Q: The target is a DUF5615 family PIN-like protein, with this sequence: MSNDKLKILVDEMDDGMDDKLRKIGYDAFSVKKLRSEGKKLHTDYSIINYARENSMILVTRDTENGMACKENNLPYILLDNDEIFKIVVEKLKQF

The starting minibinder has this sequence: SMSPEEALVDLFDRMVDLVEQGRAEEAKEVAEEIKELADKYAGSNNPKAKRMARSILKDLKSYVEENLQ

The two are predicted to dock like this:
């Protein structure tokens, strides 16, 4: 029930994360799989619009796509190089 | 009236439809229309329109390379 209310759309680069998210209870989808099912998701703006229309949180690694989400008031998680670097630094503290 | 984003996405979807119908020469003509309109917005002073246009041009380049060579 609680996790069924959070819908997640993973960008093409993160295909497969949707399967993992579903295993832990999120209602997750992949741009790559939706496109193969016939959804017209051929531009970043089509993807943003689809996510907004379906009340989904977009997961992306593309900084420009994250800025577009912010400008269009779409909830998003941006995992760009700066965010990944922060994770690497944090994990290096273990050594 | 249609926003620049809506116009470009609609043209893009039309190009894709033409490719899927095997109408490659018509799809190439629509690709040129997309590029012309997006180039106009990429040259504007509006940062949101510039970002949108650059994103569309990137998607167009990839699609054309994969589907309209």

A: All structures and binding outcomes here are computed predictions, with no experimental measurement behind them.

Q: What do F12Q and V16T do to the starting binder?

A: Predicted binding is greatly reduced. In the binder's first helix, Phe12 lies against target His42 and Thr43, and Val16 also touches His42. With both made polar, no reliable bound arrangement emerges. This patch probably needs nonpolar cover, though either mutation could be responsible. The starting design remains the current lead.

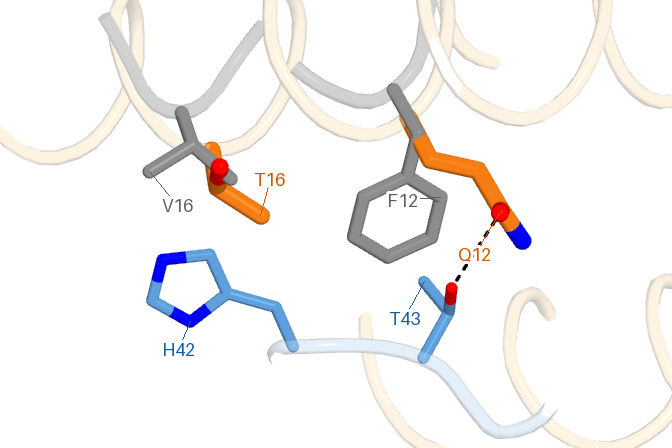
F12Q and V16T are shown by target His42 and Thr43, with old side chains gray, new ones orange and target residues blue. In every panel, a dashed line is a polar contact in that particular model; the text follows the consensus of the predictions, so the two can differ.

Q: What about D13K with D59E?

A: This candidate is predicted to bind worse and is dropped. Binder Lys13 touches target Lys40 as Asp13 did, but brings a like charge. In the third helix, Glu59 keeps Asp59's contact with target Thr43 and its hydrogen bond to the backbone of target Asp44, still close to that residue's negative charge. Binder Arg51 loses target Glu64 and Ala68, and binder Ser55 its hydrogen bond to Asp44, which may outweigh some new first-helix contacts.

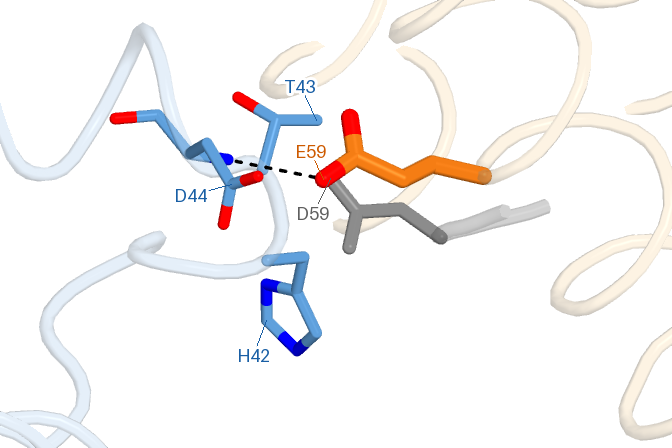
D59E is shown beside target His42, Thr43 and Asp44.

Q: How does the pair E5R and M52H fare?

A: The predicted effect is strongly negative, so the lead stands. Binder Glu5 and Met52, from the first and third helices, both rest against target Tyr45, and Glu5 hydrogen-bonds to target Asn49. The candidate has no dependable docking position. Reversing one charge and adding a polar ring may spoil the surroundings of Tyr45, but the effects cannot be separated.

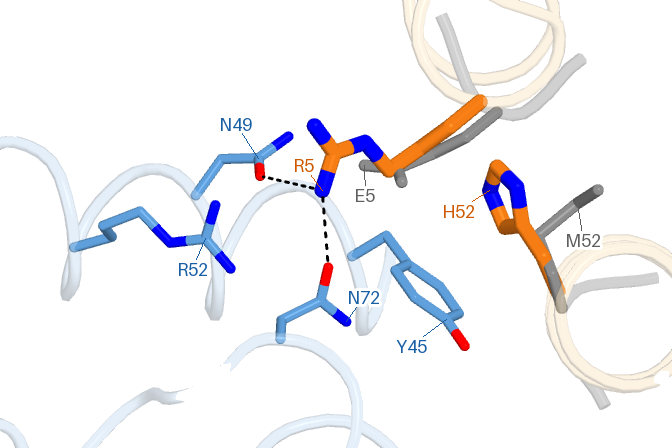
E5R and M52H appear with target Tyr45, Asn49, Arg52 and Asn72.

Q: And R51N together with D59A?

A: It is predicted to bind much worse and is set aside. Binder Arg51 reaches along target Met67 and Ala68 and forms salt bridges with target Glu64 and Glu71. Asparagine is short and neutral, while alanine at binder position 59 has no side-chain group to hydrogen-bond with the target backbone. Either loss could matter, and the modelled placement is too uncertain to say which.

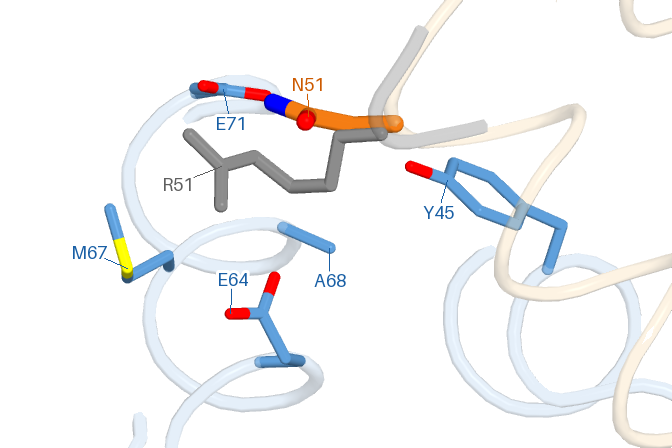
R51N, overlaid on the earlier design's pose, is shown near target Glu64, Met67, Ala68 and Glu71.

Q: What happens with F12L and D17E?

A: Predicted binding falls sharply, and neither is kept. Leucine preserves the nonpolar character of binder Phe12 but lacks its flat ring against target His42 and Thr43. Glutamate preserves the charge of binder Asp17, which pairs with target Lys40 from the first helix, but is longer. Conservative as both look, the complex cannot be modelled with confidence.

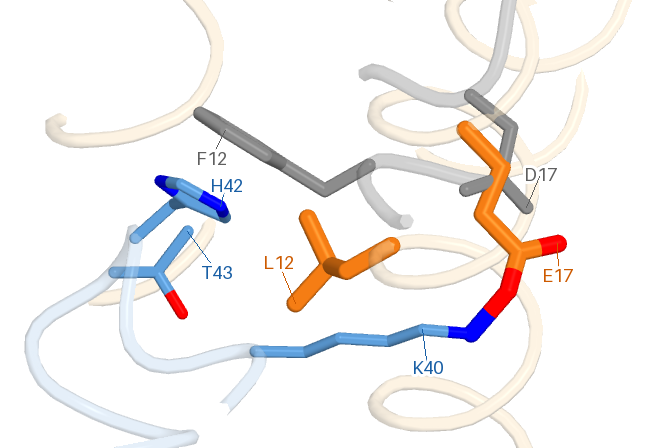
F12L and D17E are drawn with target Lys40, His42 and Thr43.

Q: What follows from V9W with D17L?

A: This candidate is predicted to bind far worse than the current lead, which stays. Binder Val9, in the first helix, only grazes target Thr43, Tyr45 and Ser46. Tryptophan may be too bulky for that gap, and Leu17 cannot form the salt bridge to target Lys40. With no trustworthy bound structure, both explanations remain tentative.

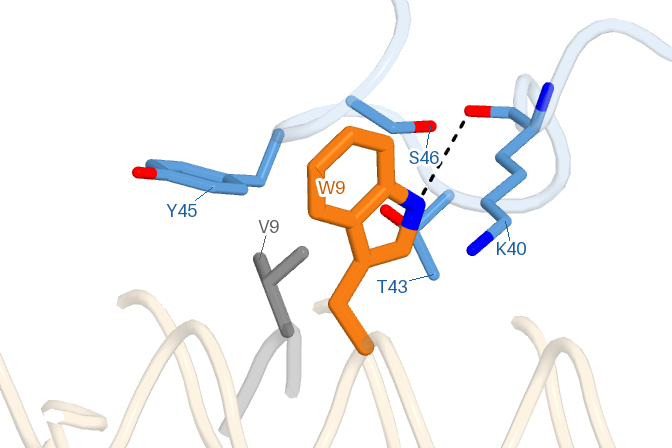
V9W is shown among target Lys40, Thr43, Tyr45 and Ser46.

Q: How about K48H and K58L, both in the third helix?

A: The predicted effect is negative, so they are discarded. Binder His48 merely brushes target Glu71 and Asn72, as Lys48 did. Leu58 gives up Lys58's salt bridge with target Asp62 and finds no lasting replacement, while binder Arg51 slips off target Ala68. Removing positive charge opposite an acidic surface is a plausible cause.

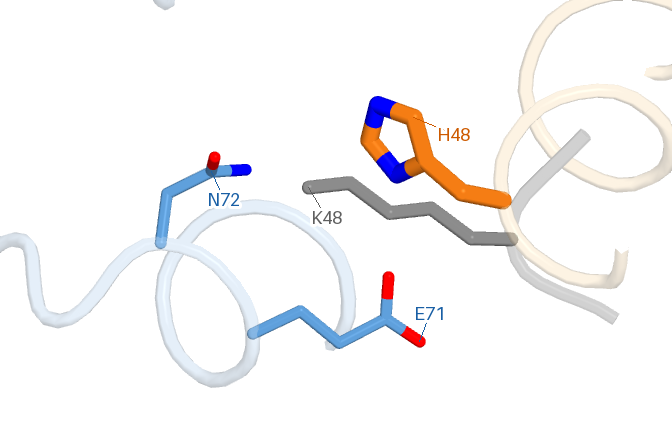
K48H is shown next to target Glu71 and Asn72.

Q: What does D17E do alone?

A: Predicted binding is essentially unchanged, and the lead keeps Asp17. Binder Glu17 loses the salt bridge to target Lys40, and binder Ser55 loses its hydrogen bond to target Asp44, so neither interaction seems essential. This also points to F12L as the likely problem in the earlier pairing, suggesting that position 12 benefits from its aromatic ring.

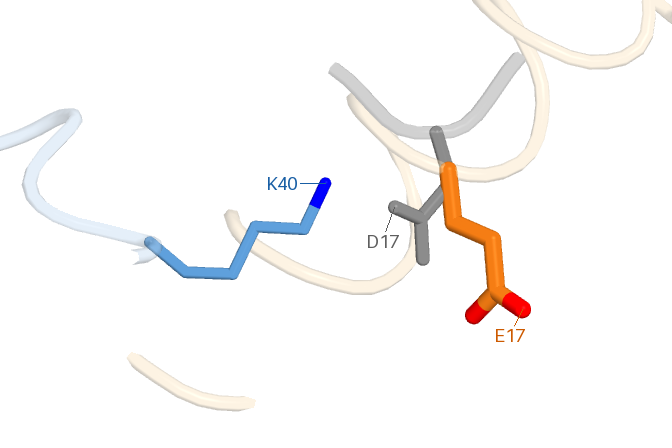
D17E is drawn with target Lys40.

Q: What is the result of V9I with D59Y?

A: The candidate is predicted to bind worse and is not carried forward. Isoleucine slightly enlarges binder position 9, while tyrosine puts a large ring where binder Asp59 meets target Thr43 and the Asp44 backbone. Crowding that loop is conceivable, but the candidate's position on the target is too uncertain to show it.

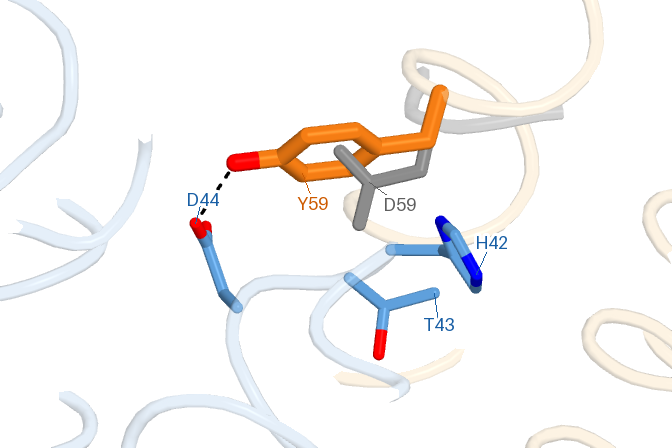
D59Y appears alongside target His42, Thr43 and Asp44.

Q: And K28R with M52A?

A: Predicted binding is improved, making this the current lead. Binder position 28, in the second helix, has no persistent target contact before or after. Binder Ala52 still touches target Tyr45 despite being much smaller than methionine. Binder Val9 gains contact with target Ser46 and binder Arg54 a salt bridge to target Glu64, although the Ser55 hydrogen bond to target Asp44 goes. Alanine may let the helices settle more snugly around Tyr45, but a contribution from K28R cannot be excluded.

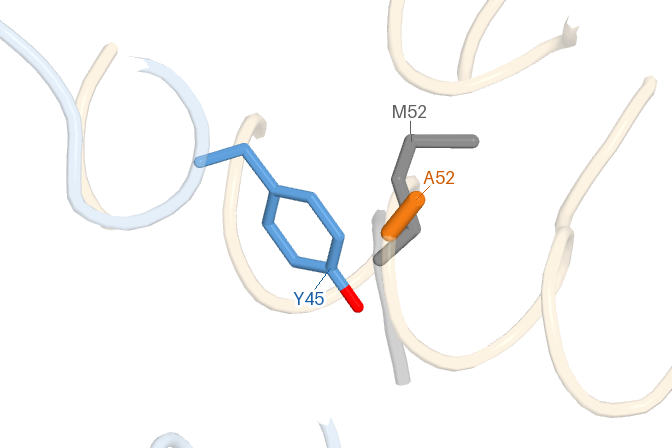
M52A is shown against target Tyr45.

Q: What does R51Q do to this lead?

A: The predicted effect is about neutral, so Arg51 stays. Binder Gln51 replaces arginine's salt bridges and nonpolar contacts with a hydrogen bond to target Glu71. Binder Lys48, Arg54 and Ser55 also lose contacts, with target Glu71, Glu64 and Tyr45 respectively. The contacts do not explain why so little changes, but positive charge at position 51 appears dispensable here.

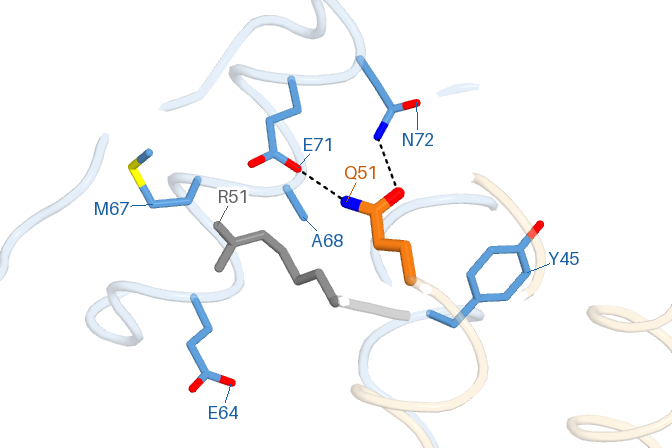
R51Q is shown with target Glu64, Met67, Ala68 and Glu71.

Q: How do F12S and S55L turn out?

A: Predicted binding is severely reduced, and both are rejected. Serine removes the binder's ring from target His42 and Thr43, while leucine adds bulk where binder Ser55 sits against target Tyr45. No convincing complex emerges. This fits the other replacements of Phe12, though crowding by Leu55 could contribute.

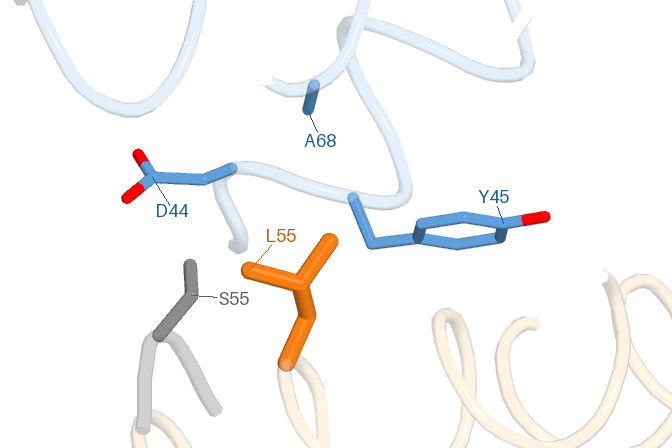
S55L is drawn among target Asp44, Tyr45 and Ala68.

Q: What about D10N and A52V?

A: This pair is predicted to bind worse, leaving the lead in place. Binder position 10, in the first helix, stays clear of the target. Binder Val52 still meets target Tyr45, and Ser55 regains its hydrogen bond to target Asp44, but binder Val9 loses target Tyr45 and Ser46, and binder Lys48 loses target Glu71. Branched valine may hold the surfaces apart and suits a helix less well than alanine, although D10N is not ruled out.

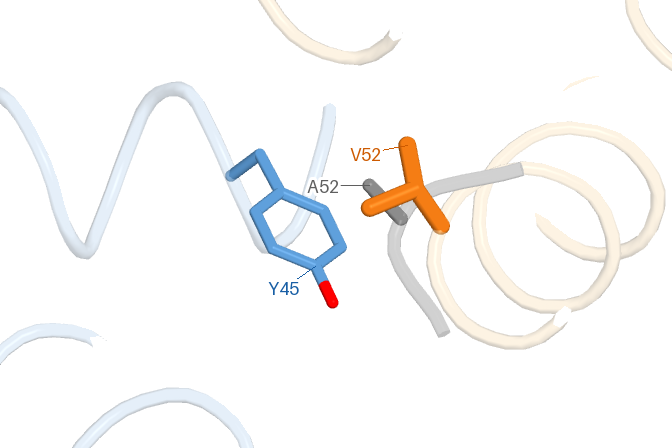
A52V appears beside target Tyr45.

Q: What comes of D13M with R54K?

A: The predicted effect is negative, and neither mutation stays. Binder Met13 still touches target Lys40, without aspartate's complementary charge. In the third helix, the shorter Lys54 fails to keep Arg54's salt bridge to target Glu64. Binder Phe12 also loses target His42, and a new salt bridge from binder Glu6 to target Arg52 apparently does not compensate.

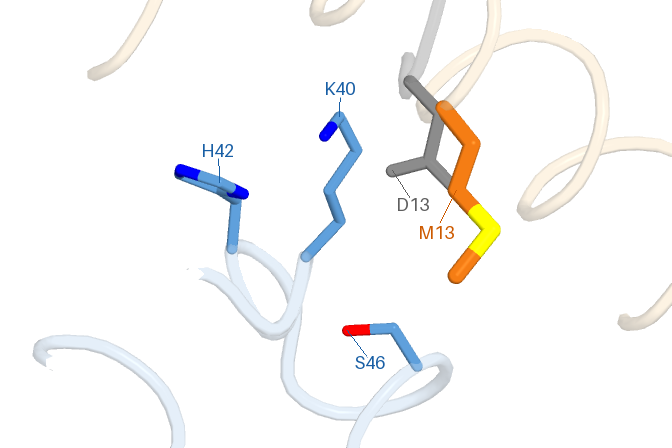
D13M is shown near target Lys40, His42 and Ser46.

Q: What does D59N change?

A: It is predicted to bind better and becomes the current lead. Binder Asn59 retains the contact with target Thr43 and the hydrogen bond to the Asp44 backbone, and now also hydrogen-bonds to the Asp44 side chain. Swapping a carboxylate for a similarly sized amide likely turns repulsion into attraction. Glutamate kept the like charge, while alanine and tyrosine lack this compact donor.

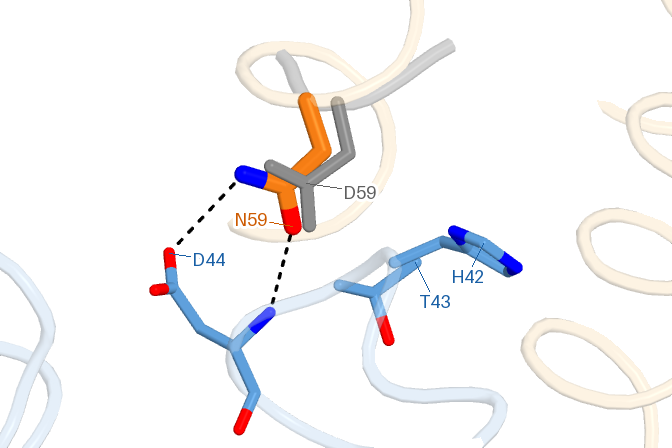
D59N is shown with target His42, Thr43 and Asp44.

Q: And E6D?

A: Predicted binding stays about the same, so the lead keeps Glu6. That residue, early in the binder's first helix, has no regular partner on the target, whereas Asp6 hydrogen-bonds to target Asn49. A bond at the edge of the interface may simply replace one with water, for little net gain.

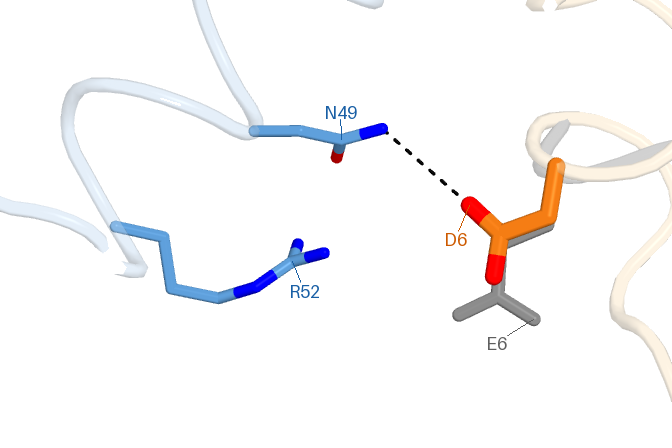
E6D is drawn near target Asn49 and Arg52.

Q: How does V9I fare with P47R?

A: The predicted effect is positive, and both join the lead. Binder Val9 touches target Tyr45 in the preceding lead, and the larger Ile9 reaches Ser46 as well. In the third helix, Arg47 skims target Glu71, where Pro47 had no stable contact. Salt bridges from binder Arg54 to target Glu64 and binder Lys58 to target Asp44 disappear. Fuller packing or added positive charge could explain the gain, and D59Y now looks the likelier problem in the earlier V9I pairing.

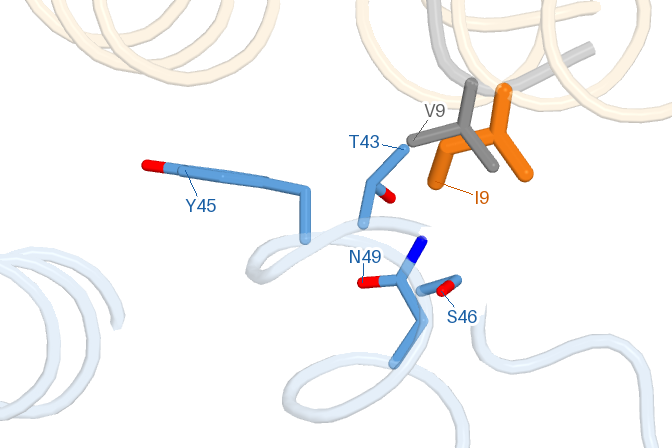
V9I is shown among target Thr43, Tyr45, Ser46 and Asn49.

Q: Which design is best overall?

A: The one carrying V9I, K28R, P47R, M52A and D59N, which has a confidently modelled interface and is predicted to bind far better than the start. Its sequence is: SMSPEEALIDLFDRMVDLVEQGRAEEAREVAEEIKELADKYAGSNNRKAKRAARSILKNLKSYVEENLQ

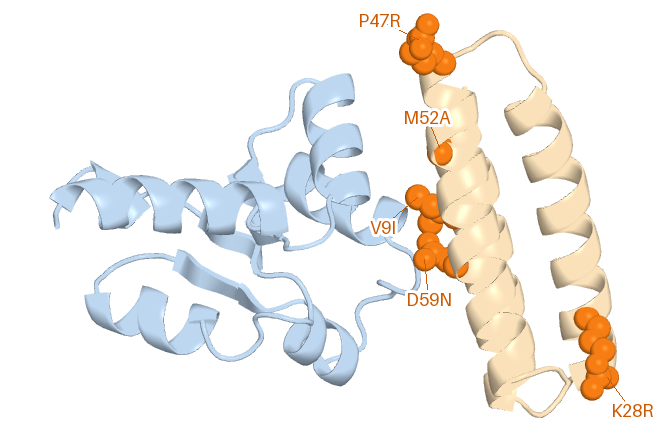
The whole final complex has the target pale blue, the binder pale orange and side chains differing from the start as orange spheres.

Q: What does this target want from a binder?

A: The predictions favor first and third helices that fit closely around target His42, Thr43, Asp44 and Tyr45. Aromatic Phe12, with nonpolar Val16 and Ile56, covers His42 and Thr43. Around Tyr45, the favored binder has Glu5, moderately sized Ile9, and small Ala52 and Ser55. The clearest evidence is for a compact, neutral hydrogen-bond donor at binder position 59, facing Asp44.

At the edges, the favored charges are complementary: binder Asp13 and Asp17 toward target Lys40, and binder Lys48, Arg51 and Lys58 toward target Glu71, Glu64 and Asp62. Some of these pairings are expendable, as D17E and R51Q suggest.

The predictions argue against an acid at binder position 59. More tentatively, since the evidence comes from paired mutations, they disfavor replacing Phe12, putting large rings at 9 or 59, enlarging 52 or 55, and removing the charge at 58.